User: How does this starting minibinder sit on its target, a DUF4065 domain-containing protein?

Starting design: GESYYDFDEEDDDRDDEKQFRRFFRRAGLSQEEIDKIFDELNRSGDYIKLYDYLNKYAEYADQ

Target: MHPSLQIANEIIQRGAAKNPPRYYTPMQLLKLVYLCHGWMLGLYSRPLIQEPVQAWKYGPVIPELYQSLKVYRDAPVPCILPVHQPVEPLDVYESTMVDQVMQMYGERSGIALSQITHAPNTPWSRTFRGDTLGSVIPNELIMDHYQQLYRERTAHAAATS

Expert: The binder's first helix lays an acidic stretch along target Trp56, Tyr66, Lys70 and Arg73, then sets two phenylalanines against target Ile111. Its third helix covers the target's surface around Gln115 and His118, and both helices meet target Tyr58. All structures and outcomes here are computed predictions, not experimental measurements.

User: What does Asp12Gln do to the binder?

Expert: Asp12, in the first helix, rests on target Trp56 and Tyr66 and forms a salt bridge with Lys70. The predicted effect is strongly positive, making this candidate the incumbent, the design that edits build on. Glutamine loses the bridge but keeps both aromatic contacts, and binder Asp8 now reaches target Tyr66. A neutral amide may ease charge crowding in this acidic stretch.

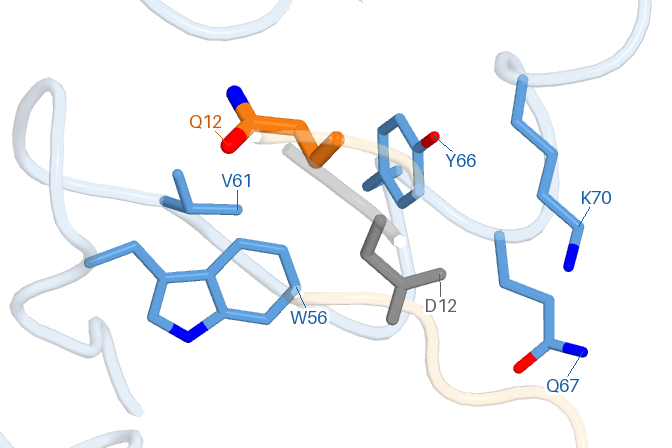
Asp12Gln, old side chain gray and new orange, with target Trp56, Tyr66 and Lys70 in blue. Dashes in these pictures mark polar contacts in a single prediction; the text counts only contacts that most of the models share.

User: And Phe23Val?

Expert: Phe23, further along that helix, leans on target Ile111. This edit has a strongly negative predicted effect. Valine still touches Ile111, now joined by binder Gln19, but probably covers it less fully than the ring.

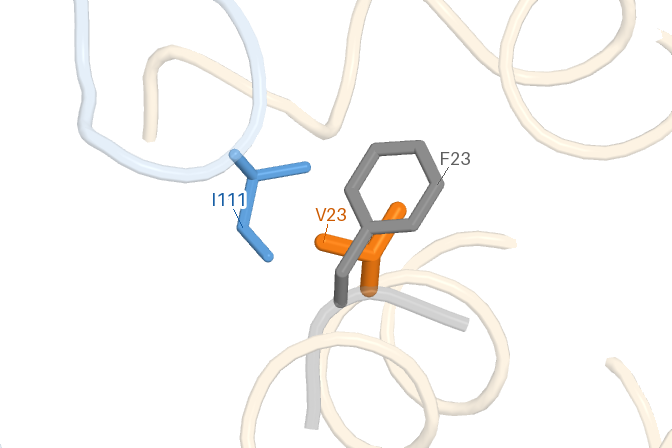
Phe23Val beside target Ile111.

User: What about Phe20Leu?

Expert: The incumbent's Phe20 sits among target Tyr58, Ile111 and Ser114. The prediction is negative. Leucine loses Ser114, and a salt bridge between binder Asp13 and target Lys57 disappears. The broad ring seems to fill this space better.

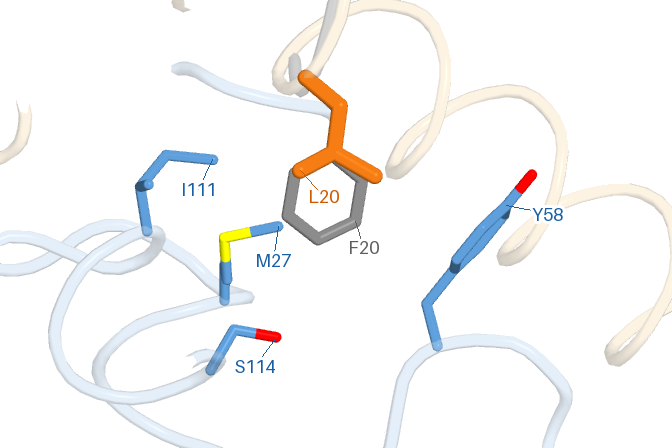
Phe20Leu with target Met27, Tyr58, Ile111 and Ser114.

User: How does Asp13Leu fare?

Expert: Asp13 pairs with target Lys57 and touches Tyr58. The predicted effect is neutral, so the incumbent stays. Leucine adds contact with target Trp56 but gives up the salt bridge, perhaps an even trade.

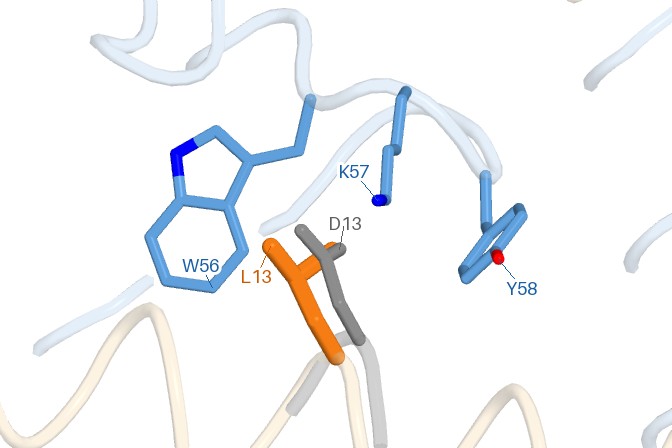
Asp13Leu with target Trp56, Lys57 and Tyr58.

User: And Asp15Glu?

Expert: Asp15, in the first helix, forms a salt bridge with target Arg73. With a positive predicted effect, this candidate becomes the incumbent. Glu15 still lies against Arg73, while binder Asp11 takes over the bridge and hydrogen-bonds to target Tyr66. Those gains may outweigh Glu15's nearness to the target's acidic Asp74 and the loss of binder Asp13's salt bridge.

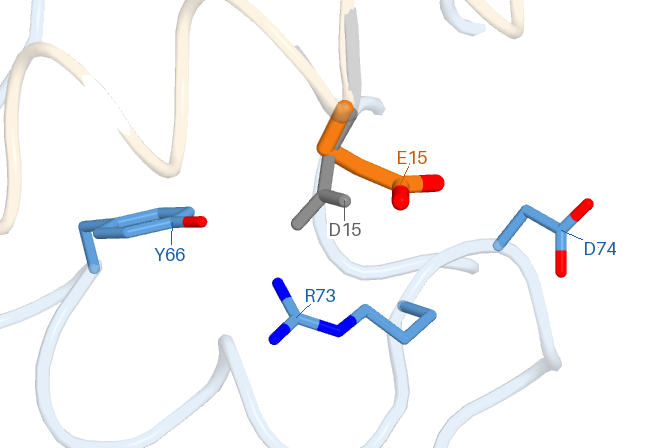
Asp15Glu with target Tyr66, Arg73 and Asp74.

User: What happens with Asp6Glu?

Expert: Asp6, early in the first helix, touches target Leu133. The prediction is neutral, and aspartate stays. Glutamate makes the same contact, its extra length finding no new partner.

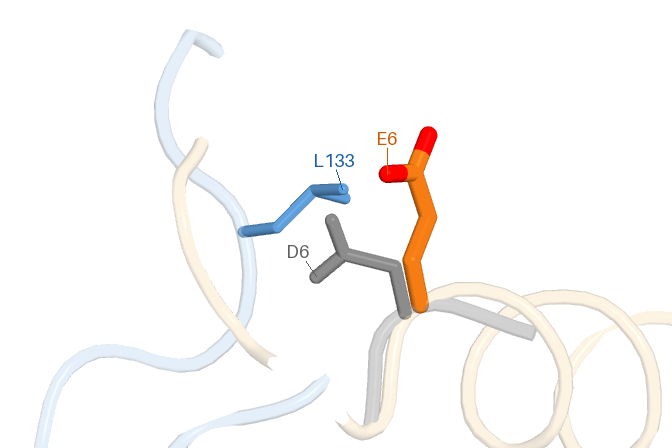
Asp6Glu beside target Leu133.

User: And Glu9Asp?

Expert: Glu9 lies against target Trp56 and Leu133 and hydrogen-bonds to the backbone of Gly134. Here the predicted effect is strongly negative. Aspartate keeps the packing but loses the hydrogen bond, and neighboring binder residues rearrange their contacts. Being one carbon shorter, it probably cannot reach that backbone.

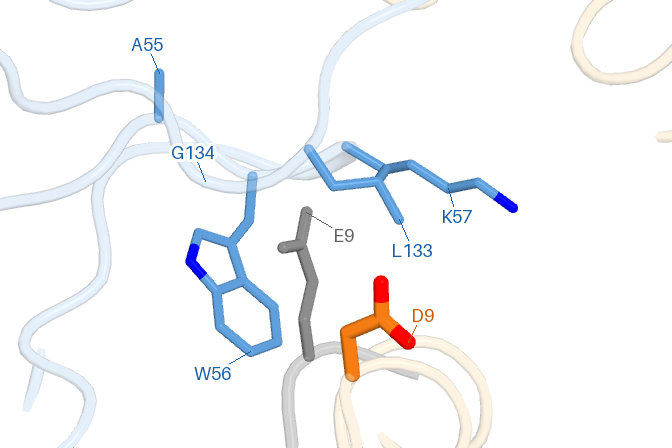
Glu9Asp with target Trp56, Leu133 and Gly134.

User: What about Asp13Ala?

Expert: In the incumbent, Asp13 touches target Lys57 and Tyr58 without a salt bridge. The prediction comes out positive, and alanine joins the incumbent. It keeps both contacts, while binder Phe20 gains target Met27. Alanine favors helices and removes an unpaired charge, which may explain the gain. Leucine also removed the charge, but it is bulkier and replaced an aspartate that still had its bridge.

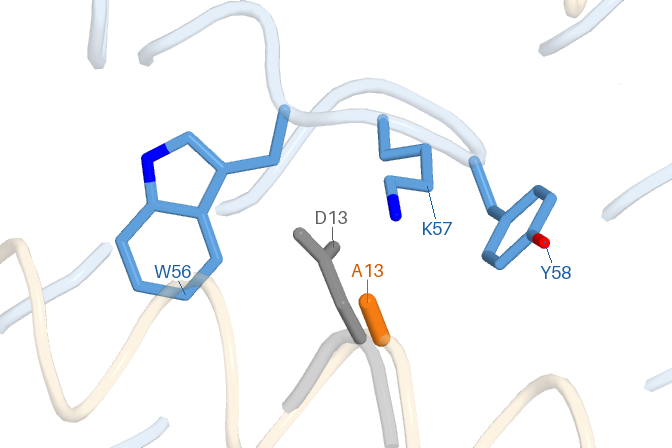
Asp13Ala with target Trp56, Lys57 and Tyr58.

User: How does Phe38Ile do?

Expert: Phe38, in the second helix, only grazes target Tyr58. A neutral predicted effect leaves the incumbent in place. Isoleucine makes no lasting target contact, suggesting the ring contributes little to the interface.

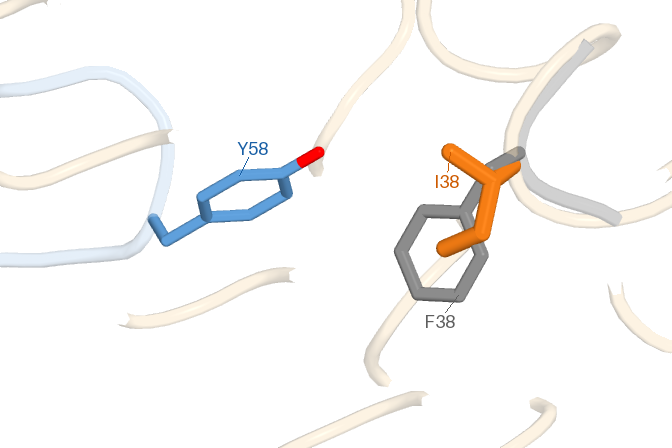
Phe38Ile with target Tyr58.

User: And Leu50Lys?

Expert: Leu50, in the third helix, rests against target Tyr58. The predicted effect is large and negative. Lysine hydrogen-bonds to target Ser114 and the Tyr58 backbone and touches His118, while binder Phe20 loses target Met27. Burying a charge probably costs more than the new bonds repay.

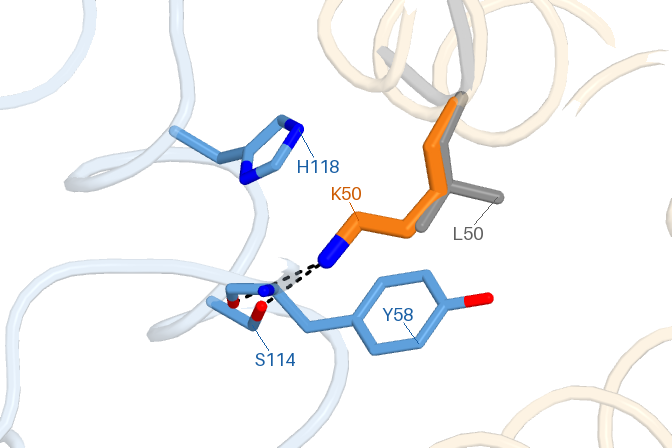
Leu50Lys with target Tyr58, Ser114 and His118.

User: What about Leu50Val?

Expert: This replaces the same leucine on target Tyr58, and the prediction is negative. Valine keeps that contact, but binder Asp16 and Phe20 lose target Met27, and Phe20 also loses target Ser114. A shorter, branched side chain may alter how the helices settle.

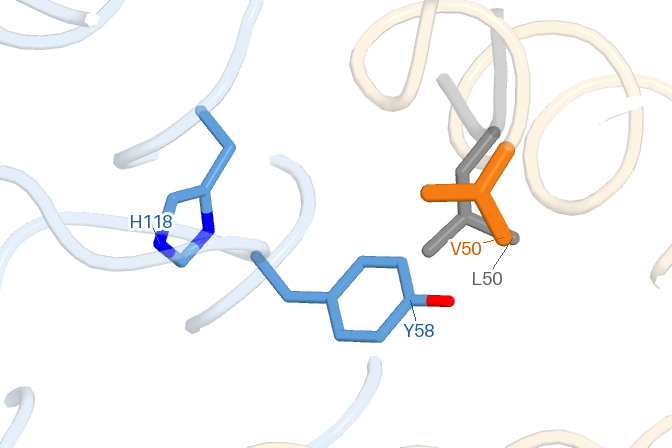
Leu50Val with target Tyr58 and His118.

User: And Asp16Val?

Expert: Asp16, midway along the first helix, touches target Met27 and Tyr58. The edit is predicted to be neutral and is not kept. Valine retains only Tyr58, so neither the charge nor the Met27 contact looks essential.

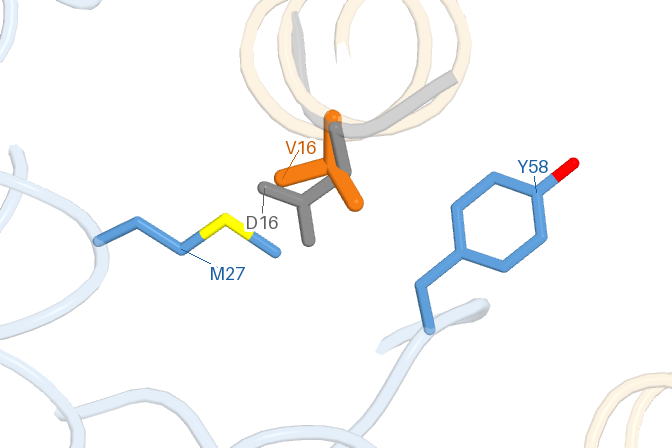
Asp16Val with target Met27 and Tyr58.

User: What does Tyr47Gln do?

Expert: Tyr47, in the third helix, nestles against target Lys57, Tyr58 and Phe128, with a backbone hydrogen bond to His118. Replacing it has a negative predicted effect. Glutamine hydrogen-bonds to target His118 and the Lys57 backbone and touches Trp124, but these contacts apparently cannot make up for the ring's broad packing.

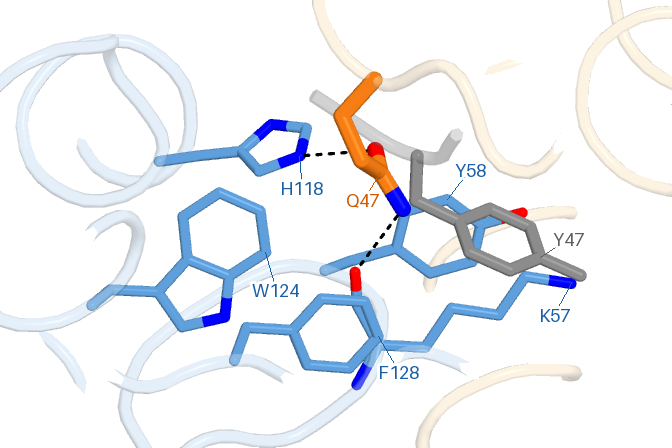
Tyr47Gln with target Lys57, Tyr58, His118, Trp124 and Phe128.

User: And Tyr5Pro?

Expert: Tyr5 touches target Pro63 and hydrogen-bonds to Glu64. The predicted effect is neutral, so tyrosine remains. Proline holds neither contact, suggesting they are dispensable, and is probably tolerated because it sits near the start of the helix.

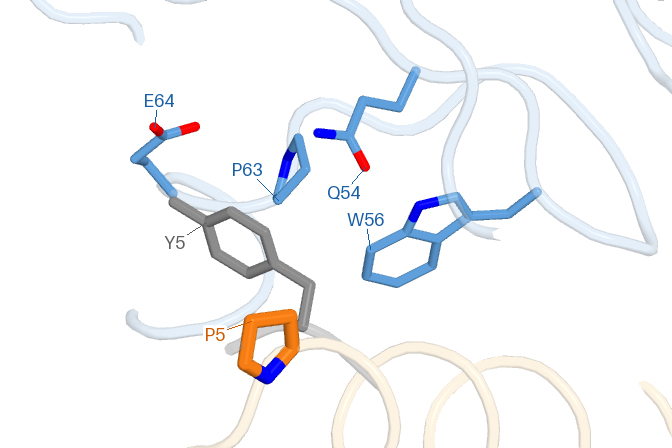
Tyr5Pro with target Gln54, Trp56, Pro63 and Glu64.

User: How about Asp16Tyr?

Expert: Asp16 lies against target Met27 and Tyr58. This candidate is neutral in the prediction, and the incumbent stands. Tyrosine touches both, while binder Phe20 loses Met27, so the added bulk may just redistribute packing.

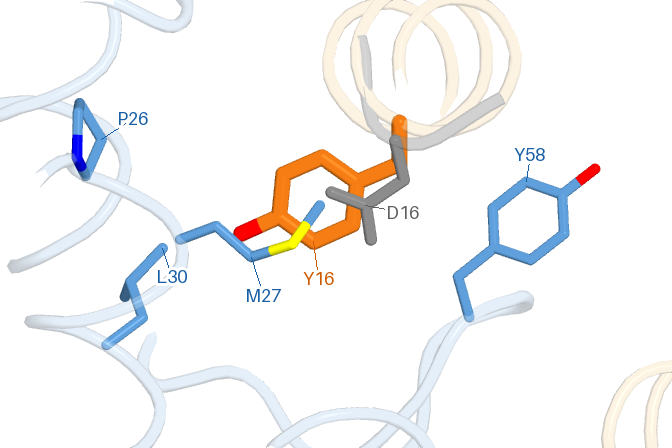
Asp16Tyr with target Pro26, Met27, Leu30 and Tyr58.

User: And Asn55Gln?

Expert: Asn55, in the third helix, hydrogen-bonds to target Gln115. The prediction is neutral, leaving asparagine in place. The longer amide makes the same bond, so either length appears to serve.

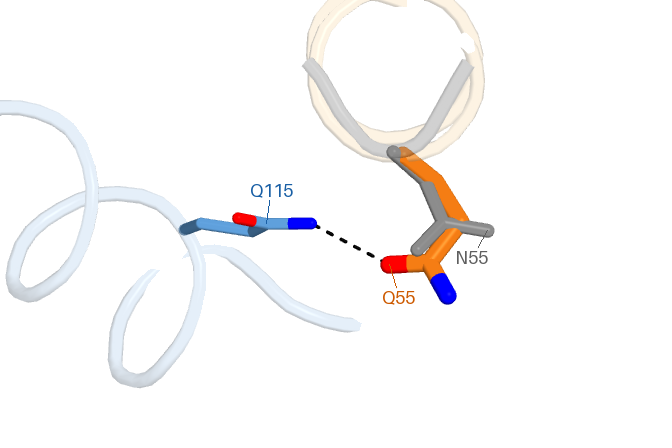
Asn55Gln beside target Gln115.

User: What happens with Gln19Ile?

Expert: Gln19, in the first helix, contacts target Met27 and Asp74. The predicted effect is neutral, and the edit is set aside. Isoleucine keeps both and adds target Ile111, and binder Glu15 pairs with target Arg73. Binder Asn55 loses its hydrogen bond, possibly offsetting those gains.

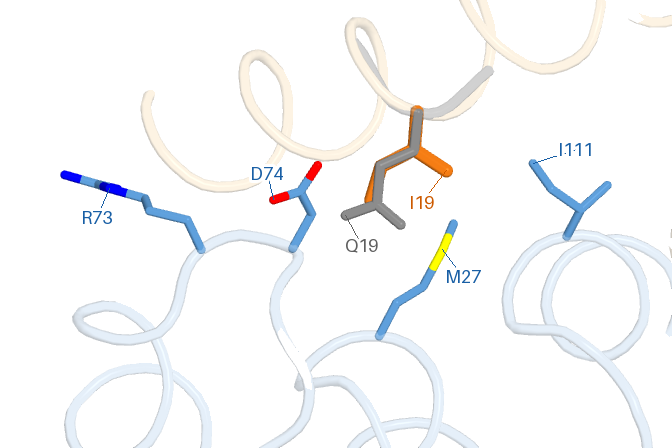
Gln19Ile with target Met27, Arg73, Asp74 and Ile111.

User: And Phe38Leu?

Expert: Phe38 makes only glancing contact with target Tyr58. The outcome is predicted to be neutral, so the incumbent holds. Leucine brushes the same residue, which, like the isoleucine result, points to a peripheral position.

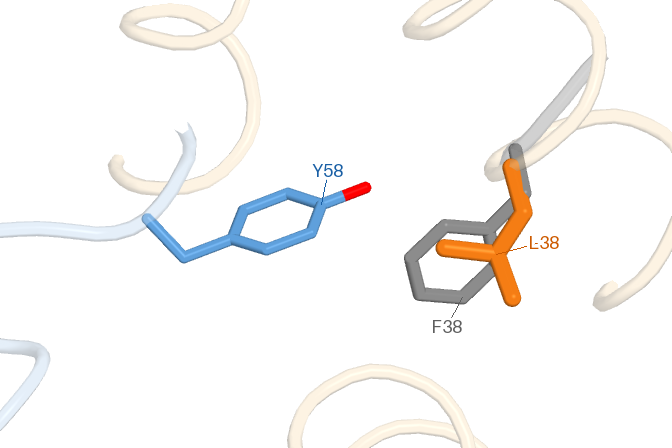
Phe38Leu with target Tyr58.

User: Which candidate is best overall, and what does this target want?

Expert: The best carries Asp12Gln/Asp13Ala/Asp15Glu. Its predicted effect relative to the start is strongly positive, and its interface is modelled with confidence.

Best design: GESYYDFDEEDQAREDEKQFRRFFRRAGLSQEEIDKIFDELNRSGDYIKLYDYLNKYAEYADQ

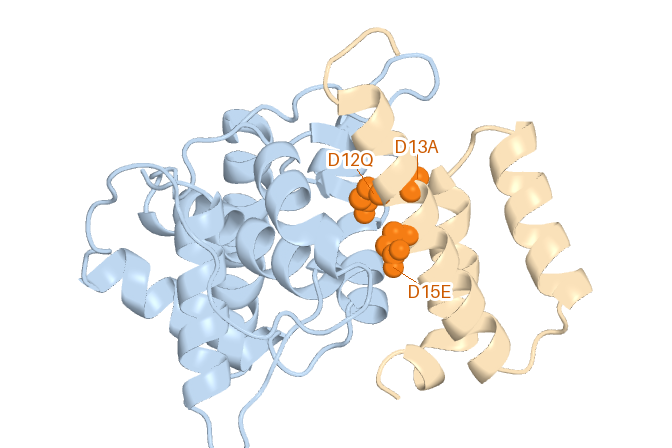
The whole complex, target pale blue and binder pale orange, with Asp12Gln/Asp13Ala/Asp15Glu as orange spheres.

The predictions favor a binder with a hydrophobic center: Phe20 and Phe23 against target Ile111, and Tyr47 and Leu50 against target Tyr58. Along the binder's first helix, they favor a glutamate at 9 to reach the target's Gly134 backbone, a neutral glutamine at 12 against target Trp56 and Tyr66, a small alanine at 13, and a glutamate at 15 beside target Arg73.

Binder positions 5, 6, 16, 19, 38 and 55 tolerate the replacements tried, with no predicted gain. The predictions argue against shortening the side chain at 9 or 50, giving up the rings at 20, 23 or 47, and putting lysine's charge at 50, even when it brings new hydrogen bonds.